Side-chain changes in a minibinder for an ASCH domain-containing protein

The starting design is a 93-residue minibinder that lays its third strand alongside a strand of its target, an ASCH domain-containing protein from Enterobacterales. All structures and effects on binding described here are computed, not measured.

Target sequence: MTVDELQQKYPGAPAWGFGDSPHMADELGALVAYGTKRASCSDYHAWRQDGEPVLPGDYHIILNGAGEPLCVIRTHTLRLVKFCDVTEQLAALEGEGDLSLAYWRKEHEAFFTRAGCFSPDMPLMFEEFDLVERC

Starting design: QRIRIRLRIRVRGRTILFRAEAEGGFVVLRALTDVDGADPDFVFAFLRRLAIALADPDFDEETLRELIRQARRLAREEGEDDFSIDYEYEEEN

In silico complex, binder last:
């Protein structure tokens, strides 16, 4: 299905890819489509300033690095949590690497440092979601 | 110190259930039922404002009541007559 067809099926669902590069969108999107990645997080201040921030109940169309739809997800839970307070359980839900908190911290510190917002006590908007369908 | 809220939002003949919790800088907002992507913008605005307000340590039941009043005003301005919010509010030490 095209993005337009999916947006007819899921009205108001935005289409986007994970990460800050096409390669990352491919990798993380595949984890979502396989059901391995069930959570994501962002800088709380960016979430707060977003005109259409993620909210519980929202559907999202996940794109690969080429902008093609991979799957649809639905967010069911938002958690406000500091970077330093993320637990092994939350880290494992993101489905990345060996699922460890140590891997999660290394990769996300690098990610937020590239974005210019990293600090150990930065507030995160942590979201959990379910896979609705694969494309 | 620990706030727990159960929300029942009725809109356009549908009921939406949410649970919200706040404790020690942790905030959780969870949808217990489906939310239609075509639901009115004022429903999403209410949830966004609630999430932000729960992060404030001064959040109390009056804050929740004011957010609900704001949502009701927006619903009236948009002509939405089939809208209500009911809630249960608990605060524990």
């Amino acid at each position: 299905m095209t993005v337009d067809e999916l947006q007819q099926k899921y009205p108001g669902a935005p289409a986007w890819g994970f990460g800050d590069s096409p390669h990352m969108a491919d990798e993380l999107g595949a984890l979502v489509a396989y059901g391995t990645k069930r959570a994501s997080c962002s800088d709380y201040h960016a979430w707060r300033q977003d005109g259409e921030p993620v909210l519980p109940g929202d559907y999202h169309i996940i794109l690969n690095g080429a902008g093609e739809p991979l799957c649809v997800i639905r967010t069911h839970t938002l958690r406000l949590v500091k970077f330093c307070d993320v637990t092994e359980q939350l880290a494992a839900l993101e489905g990345e690497g060996d699922l460890s908190l140590a891997y999660w911290r290394k990769e996300h510190e690098a990610f937020f440092t590239r974005a210019g917002c990293f600090s150990p006590d930065m507030p995160l908007m942590f979201e959990e979601f379910d896979l609705v369908e694969r494309c | 110190q620990r706030i727990r809220i159960r929300l029942r939002i009725r809109v356009r003949g549908r009921t939406i259930l949410f649970r919200a919790e706040a404790e020690g800088g942790f905030v959780v907002l969870r949808a217990l039922t489906d939310v239609d992507g075509a639901d009115p913008d004022f429903v999403f605005a209410f949830l966004r404002r609630l999430a932000i307000a729960l992060a404030d340590p001064d959040f109390d039941e009056e804050t929740l009541r004011e957010l609900i009043r704001q949502a009701r005003r927006l619903a009236r301005e948009e002509g939405e007559d089939d809208f209500s919010i009911d809630y249960e509010y608990e605060e524990e030490n």

Binder residues V27, L29 and A31 form backbone hydrogen bonds with target L80, L78 and H76, and the following loop reaches target R74. On the binder's first helix, F44, R48 and I52 cover the target's stretch from W47 to L55. Each variant is compared with the parent sequence, the best design so far, and its changes are carried forward only if it improves on that parent.

1. Problem: What does I52R, in the binder's first helix, do? Solution: It is expected to reduce affinity. Isoleucine rests against target W47 and R48, whereas the arginine variant cannot be placed reliably. The change probably spoils a nonpolar contact and brings a positive charge near target R48.

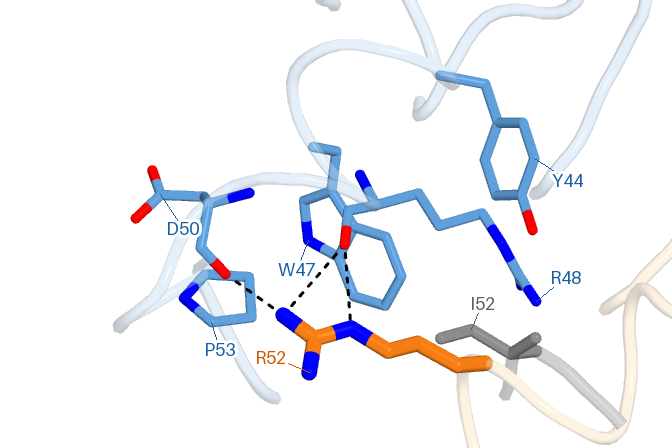
I52R near target W47 and R48, with the old side chain gray, the new one orange and target residues blue. These views use one predicted model apiece and draw its polar contacts as dashes; the discussion ignores those that don't recur across predictions.

2. Problem: How does R30F, on the pairing strand, fare? Solution: It is a far poorer predicted binder. Arginine touches and hydrogen-bonds to target T77, despite the like charge of target R79 nearby. Phenylalanine cannot make that side-chain bond, which may explain why no dependable binding position emerges.

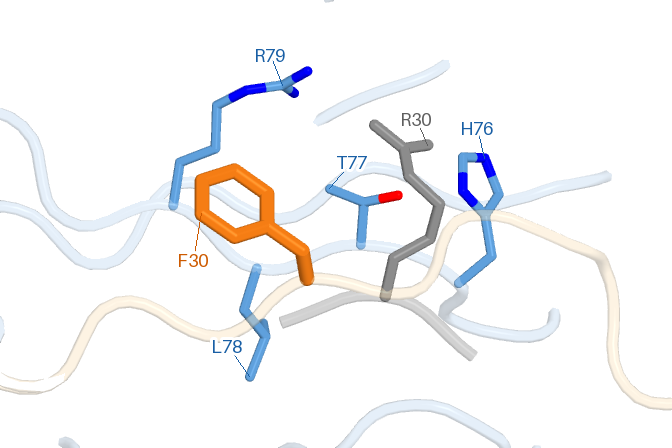
R30F beside target T77 and R79.

3. Problem: What follows from L29S/A55V? Solution: The pair is expected to reduce affinity. In the parent sequence, strand residue L29 lies against target P56, while helix residue A55 grazes target L80. The variant's placement is uncertain. Losing leucine's nonpolar bulk is a plausible cause, but valine may also contribute.

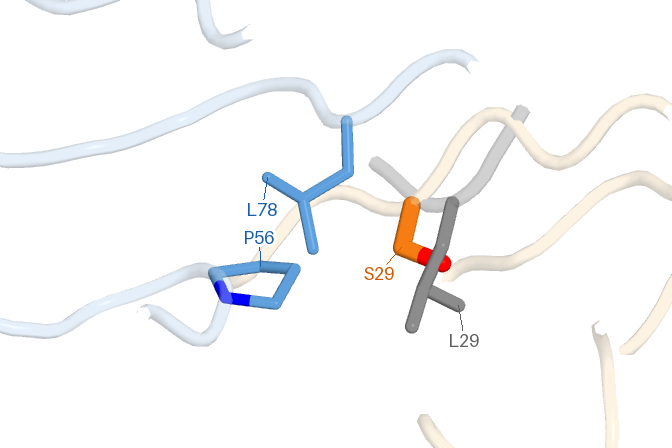
L29S with target P56 and L78.

4. Problem: Does the loop change D34W alter binding? Solution: Predicted affinity is about the same, so aspartate stays. A salt bridge to target R74 gives way to tryptophan contacts with target G57, R74 and T75. The added surface may offset the lost charge pair, or neither may matter much.

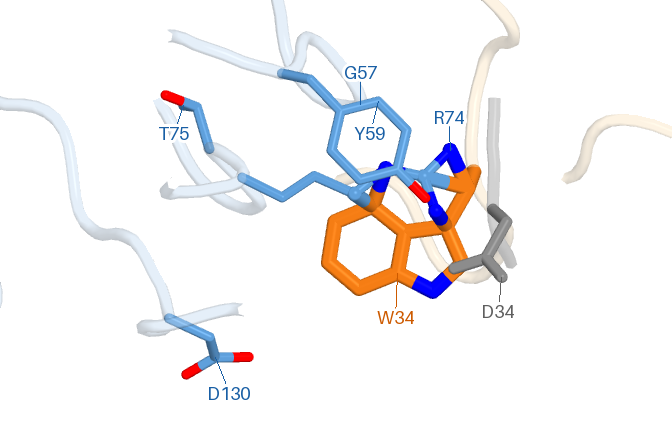
D34W near target G57, R74 and T75.

5. Problem: What is the effect of T33Y, in the same loop? Solution: It gives a poorer predicted binder. Threonine has a backbone hydrogen bond with target R74, and the variant yields no trustworthy complex. Tyrosine has the same backbone atoms, so its large ring may crowd the site or reshape the loop.

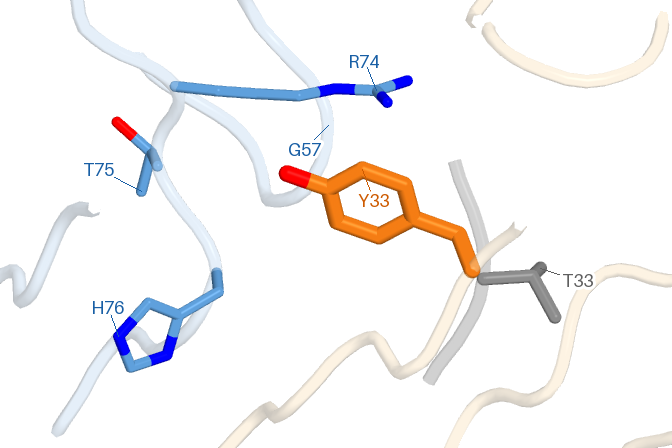
T33Y beside target R74, T75 and H76.

6. Problem: How does G25Y/R48W compare with the parent sequence? Solution: It is expected to reduce affinity sharply. Loop residue G25 only skims target L80, but binder R48 hydrogen-bonds to the backbone of target R48 and D50 and leans on target P53. Tryptophan is unlikely to reproduce those bonds, although the complex is uncertain and the two effects cannot be separated.

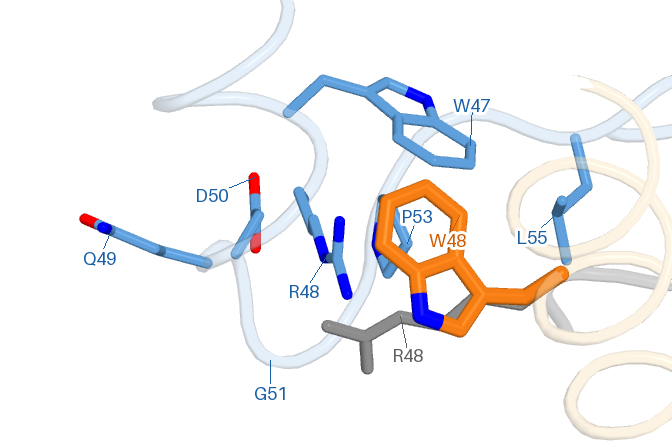
R48W laid onto the earlier design's pose, near target R48, D50 and P53.

7. Problem: What does A31L, on the pairing strand, do? Solution: It is expected to enhance affinity greatly, and the variant becomes the parent sequence. Leucine keeps the backbone bond to target H76 and lies against that histidine, whereas alanine contacted target P56. Binder F44 gains contacts with target G57 and D58, binder V35 trades target G57 for a backbone bond to target R74, and binder D34 loses its salt bridge. The longer side chain seems to reseat the interface favorably.

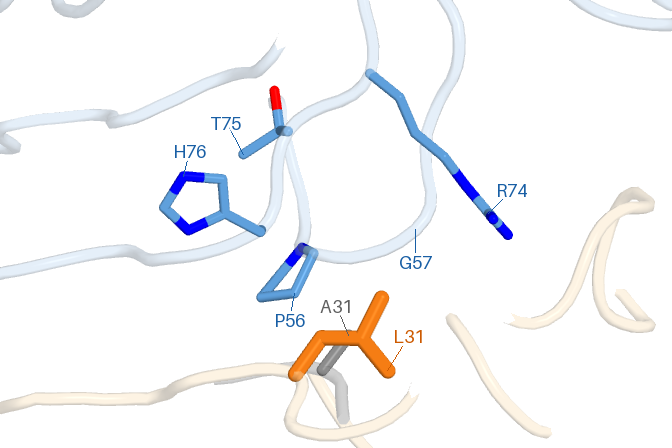
A31L with target P56 and H76.

8. Problem: How does the helix change A55R fare? Solution: The variant is a much poorer predicted binder. Alanine lightly touches target Y44 and L80, and with arginine no reliable arrangement is found. There may be too little room here for a long, charged side chain.

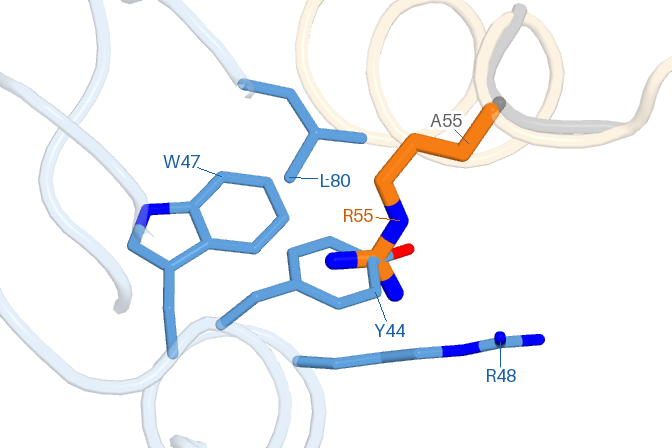
A55R laid onto the earlier design's pose, near target Y44 and L80.

9. Problem: What happens with L29T/L47V? Solution: Affinity is expected to fall steeply. Binder L29 sits against target P56, and helix residue L47 brushes target L55 and P56. The variant has no well-defined placement. Shortening both leucines may loosen the nonpolar packing around the proline, but neither change can be blamed individually.

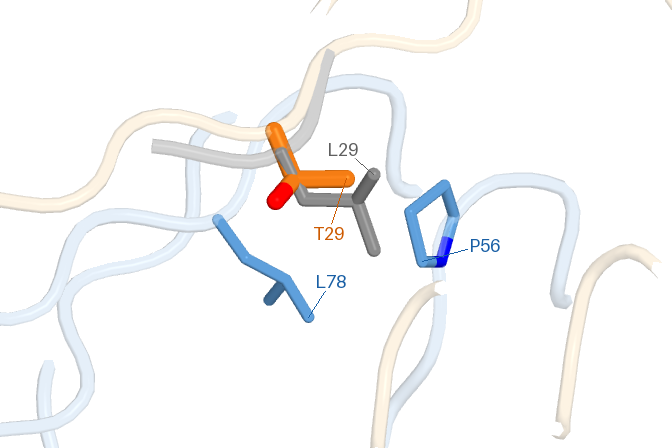
L29T beside target P56 and L78.

10. Problem: What does D36W do in the binder's loop? Solution: It is expected to reduce affinity. Aspartate scarcely reaches target Y59 and R74, while tryptophan spreads over target K9, Y10 and Y59. These added contacts do not explain the loss.

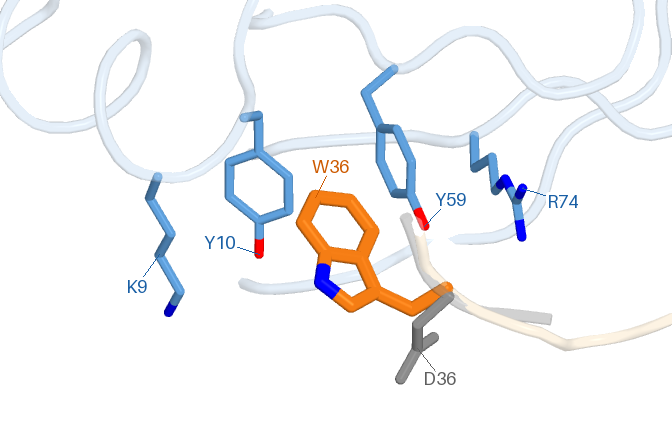
D36W near target K9, Y10 and Y59.

11. Problem: How does A55G compare? Solution: It is a poorer predicted binder. Glycine retains a faint contact with target L80 but loses the one with target Y44. Removing the methyl group may leave a small gap, and glycine also tends to destabilize helices.

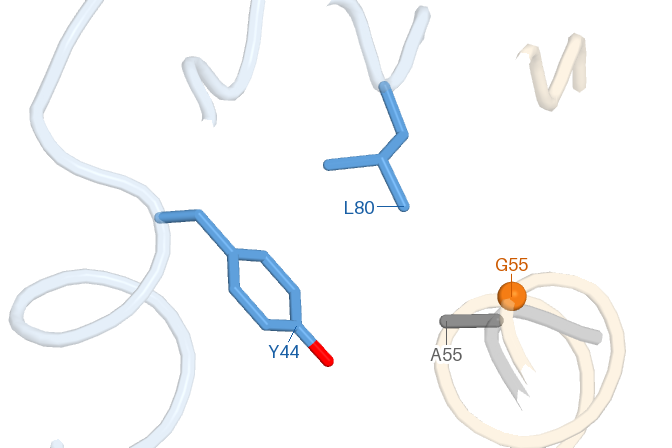
A55G with target Y44 and L80.

12. Problem: What follows from the loop change G37E? Solution: It is expected to reduce affinity. Glycine makes backbone hydrogen bonds with target Y59 and R74, whereas glutamate keeps only a glancing contact with the latter. The bonds may require a backbone shape that glycine adopts most easily.

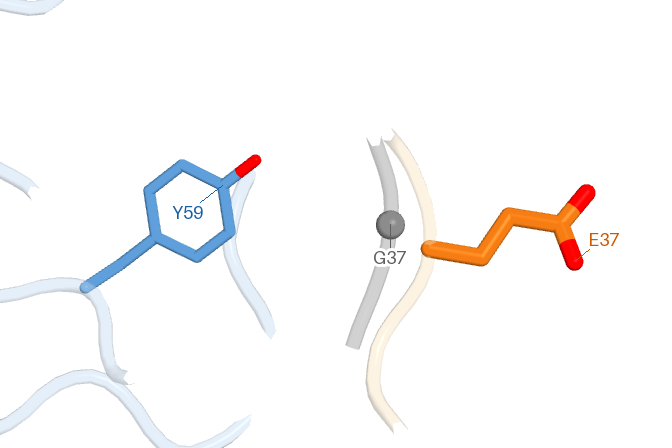
G37E beside target Y59.

13. Problem: What is the effect of L31S/F44L? Solution: The pair makes a far poorer predicted binder. Serine keeps the backbone bond to target H76, but its side chain meets target P56 instead. Leucine at 44 holds target L55 while losing G57 and D58. At target R74, binder D34 regains its salt bridge and binder V35 loses its backbone bond. Much of the rearrangement seen with A31L is thus reversed, though either change could be responsible.

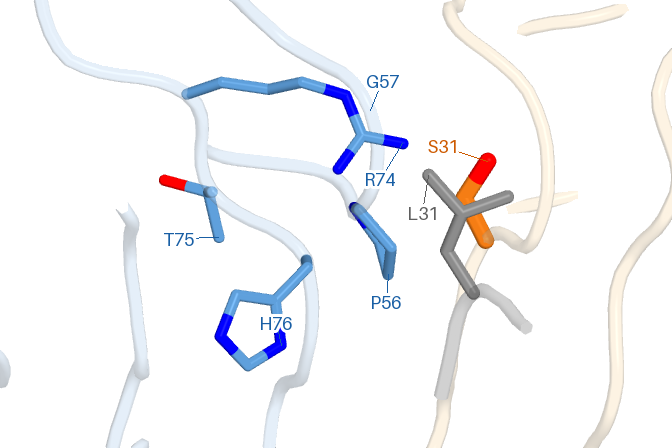
L31S near target P56 and H76.

14. Problem: Does A55S alter binding? Solution: It is expected to reduce affinity greatly. Serine grazes target Y44 and L80 as alanine does, and binder F44 loses contact with target G57. A hydroxyl may be unwelcome in this nonpolar spot, but the contacts do not account for so large an effect.

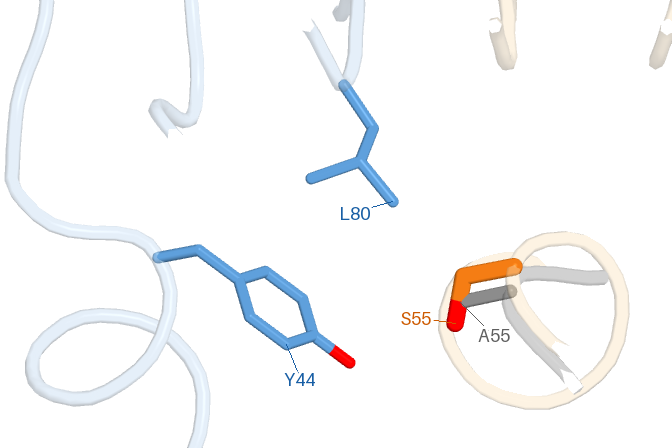
A55S beside target Y44 and L80.

15. Problem: How does the helix change F44R fare? Solution: It gives a better predicted binder and is carried forward. Phenylalanine lies against target L55, G57 and D58. Arginine keeps the L55 contact, forms salt bridges with target E52 and D58, and hydrogen-bonds to the backbone of target P53. Matching this acidic patch probably outweighs the contact lost between binder F18 and target P56.

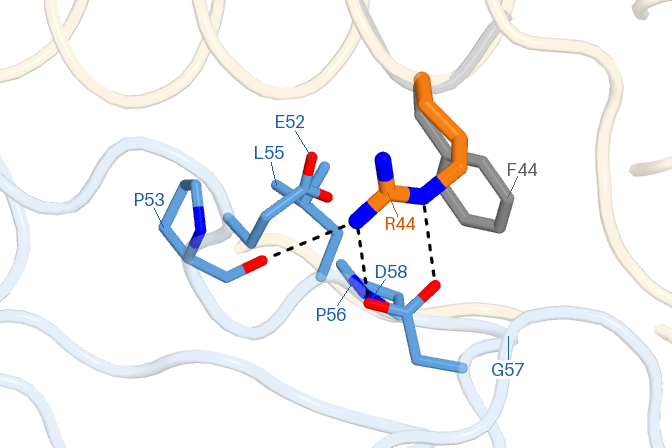
F44R with target E52, P53, L55 and D58.

16. Problem: What happens with V28W/R44Y? Solution: A large reduction in affinity is expected. In the parent sequence, strand residue V28 touches target R79 and binder R44 bridges target E52 and D58. The variant's position on the target is unresolved. Tyrosine cannot form those salt bridges, and tryptophan may crowd the strand, so both are possible causes.

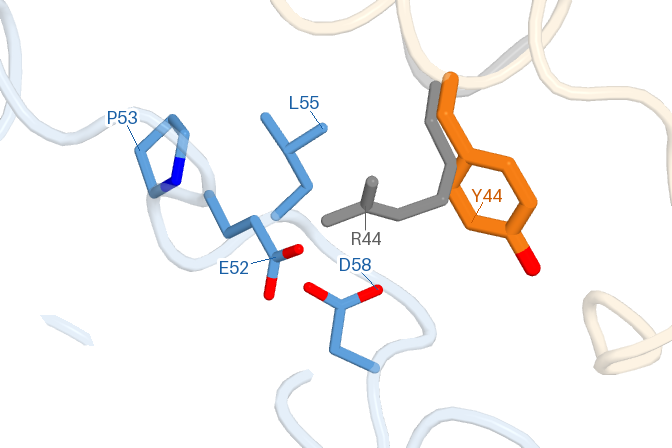
R44Y near target E52 and D58.

17. Problem: What does the strand change F26L do? Solution: It leaves predicted affinity essentially unchanged and is not kept. Both side chains rest on target V81, which suggests that this contact does not need an aromatic ring.

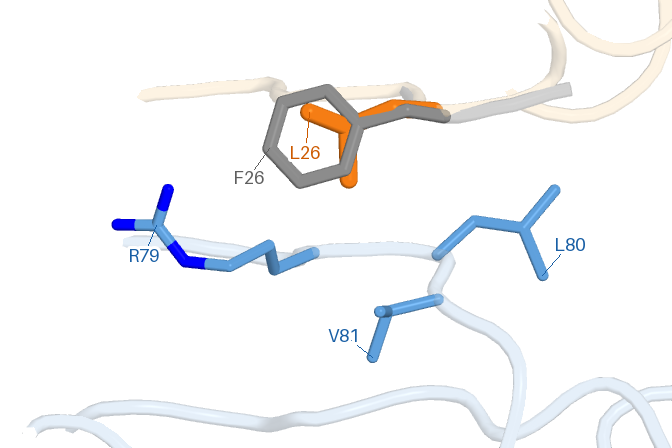
F26L beside target L80 and V81.

18. Problem: How does L31K compare? Solution: It is a comparable predicted binder, so leucine stays. Lysine preserves the backbone bond to target H76, shifts its side-chain contact to target P56, and approaches the like-charged target R74. Binder D34 recovers its salt bridge, while binder R44 loses its bond to target P53. Lysine's long hydrocarbon stem may stand in for leucine's bulk.

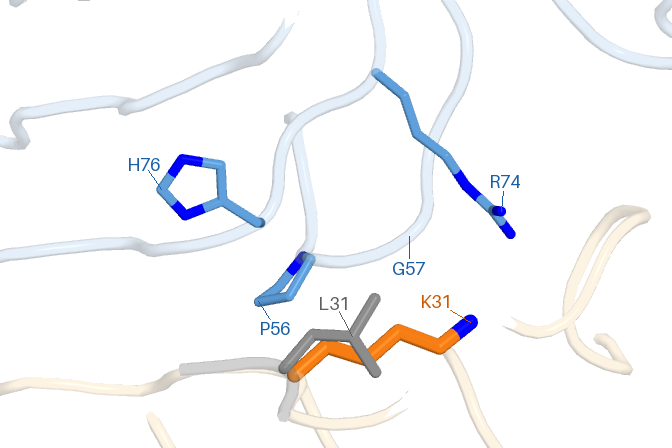
L31K with target P56, R74 and H76.

19. Problem: What follows from F26R/D39F? Solution: The pair is expected to enhance affinity, and both changes are kept. Arginine at 26 gives up target V81 and only brushes target L80. In the loop, phenylalanine settles against target G57, where aspartate hardly reached P56 and G57. Binder F18 regains target P56, and binder R44 loses its bond to target P53. A ring covering the exposed glycine may help, but neither change is tested alone.

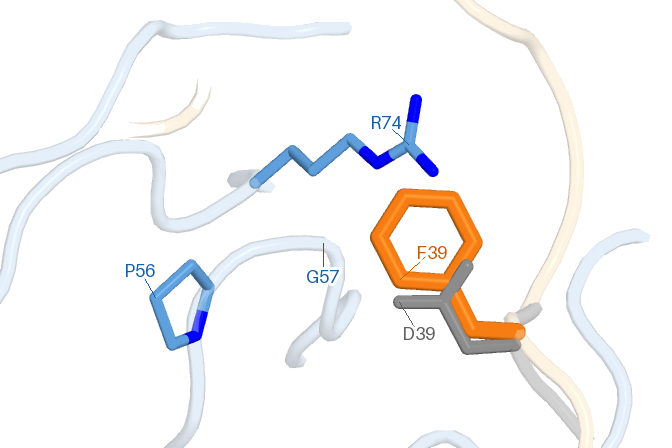
D39F near target P56 and G57.

The best design overall carries F26R/A31L/D39F/F44R. It is a far better predicted binder than the start, and its interface is modelled with confidence.

Final design: QRIRIRLRIRVRGRTILFRAEAEGGRVVLRLLTDVDGAFPDFVRAFLRRLAIALADPDFDEETLRELIRQARRLAREEGEDDFSIDYEYEEEN

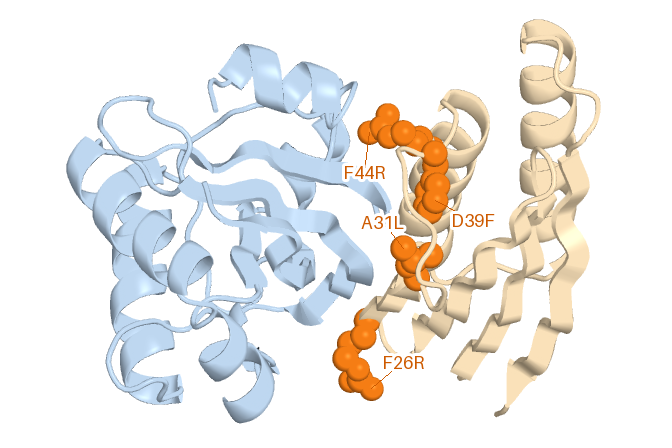
The whole final complex, with the target pale blue, the binder pale orange and side chains that differ from the start as orange spheres.

For this target, the predictions favor a binder strand whose positions 27, 29 and 31 pair with the backbone of target L80, L78 and H76. Along it, they favor leucine at 29 against target P56, arginine over phenylalanine at 30, and a side chain longer than alanine at 31, where leucine and lysine perform similarly.

On the binder's helix, the favored pattern is arginine at 44 for target E52 and D58, arginine at 48 for the target backbone, and nonpolar isoleucine at 52 for target W47. Alanine at 55 outperforms glycine, serine and arginine despite its slight contacts. In the loop, glycine at 37 supports backbone bonds to target Y59 and R74, while phenylalanine at 39 is supported only in combination with arginine at 26.

Binder positions 26 and 34 appear tolerant. The predictions argue against large rings at 33 and 36, glutamate at 37, arginine at 52, and combinations that shorten L29 or replace the arginines at 44 or 48 with aromatic residues.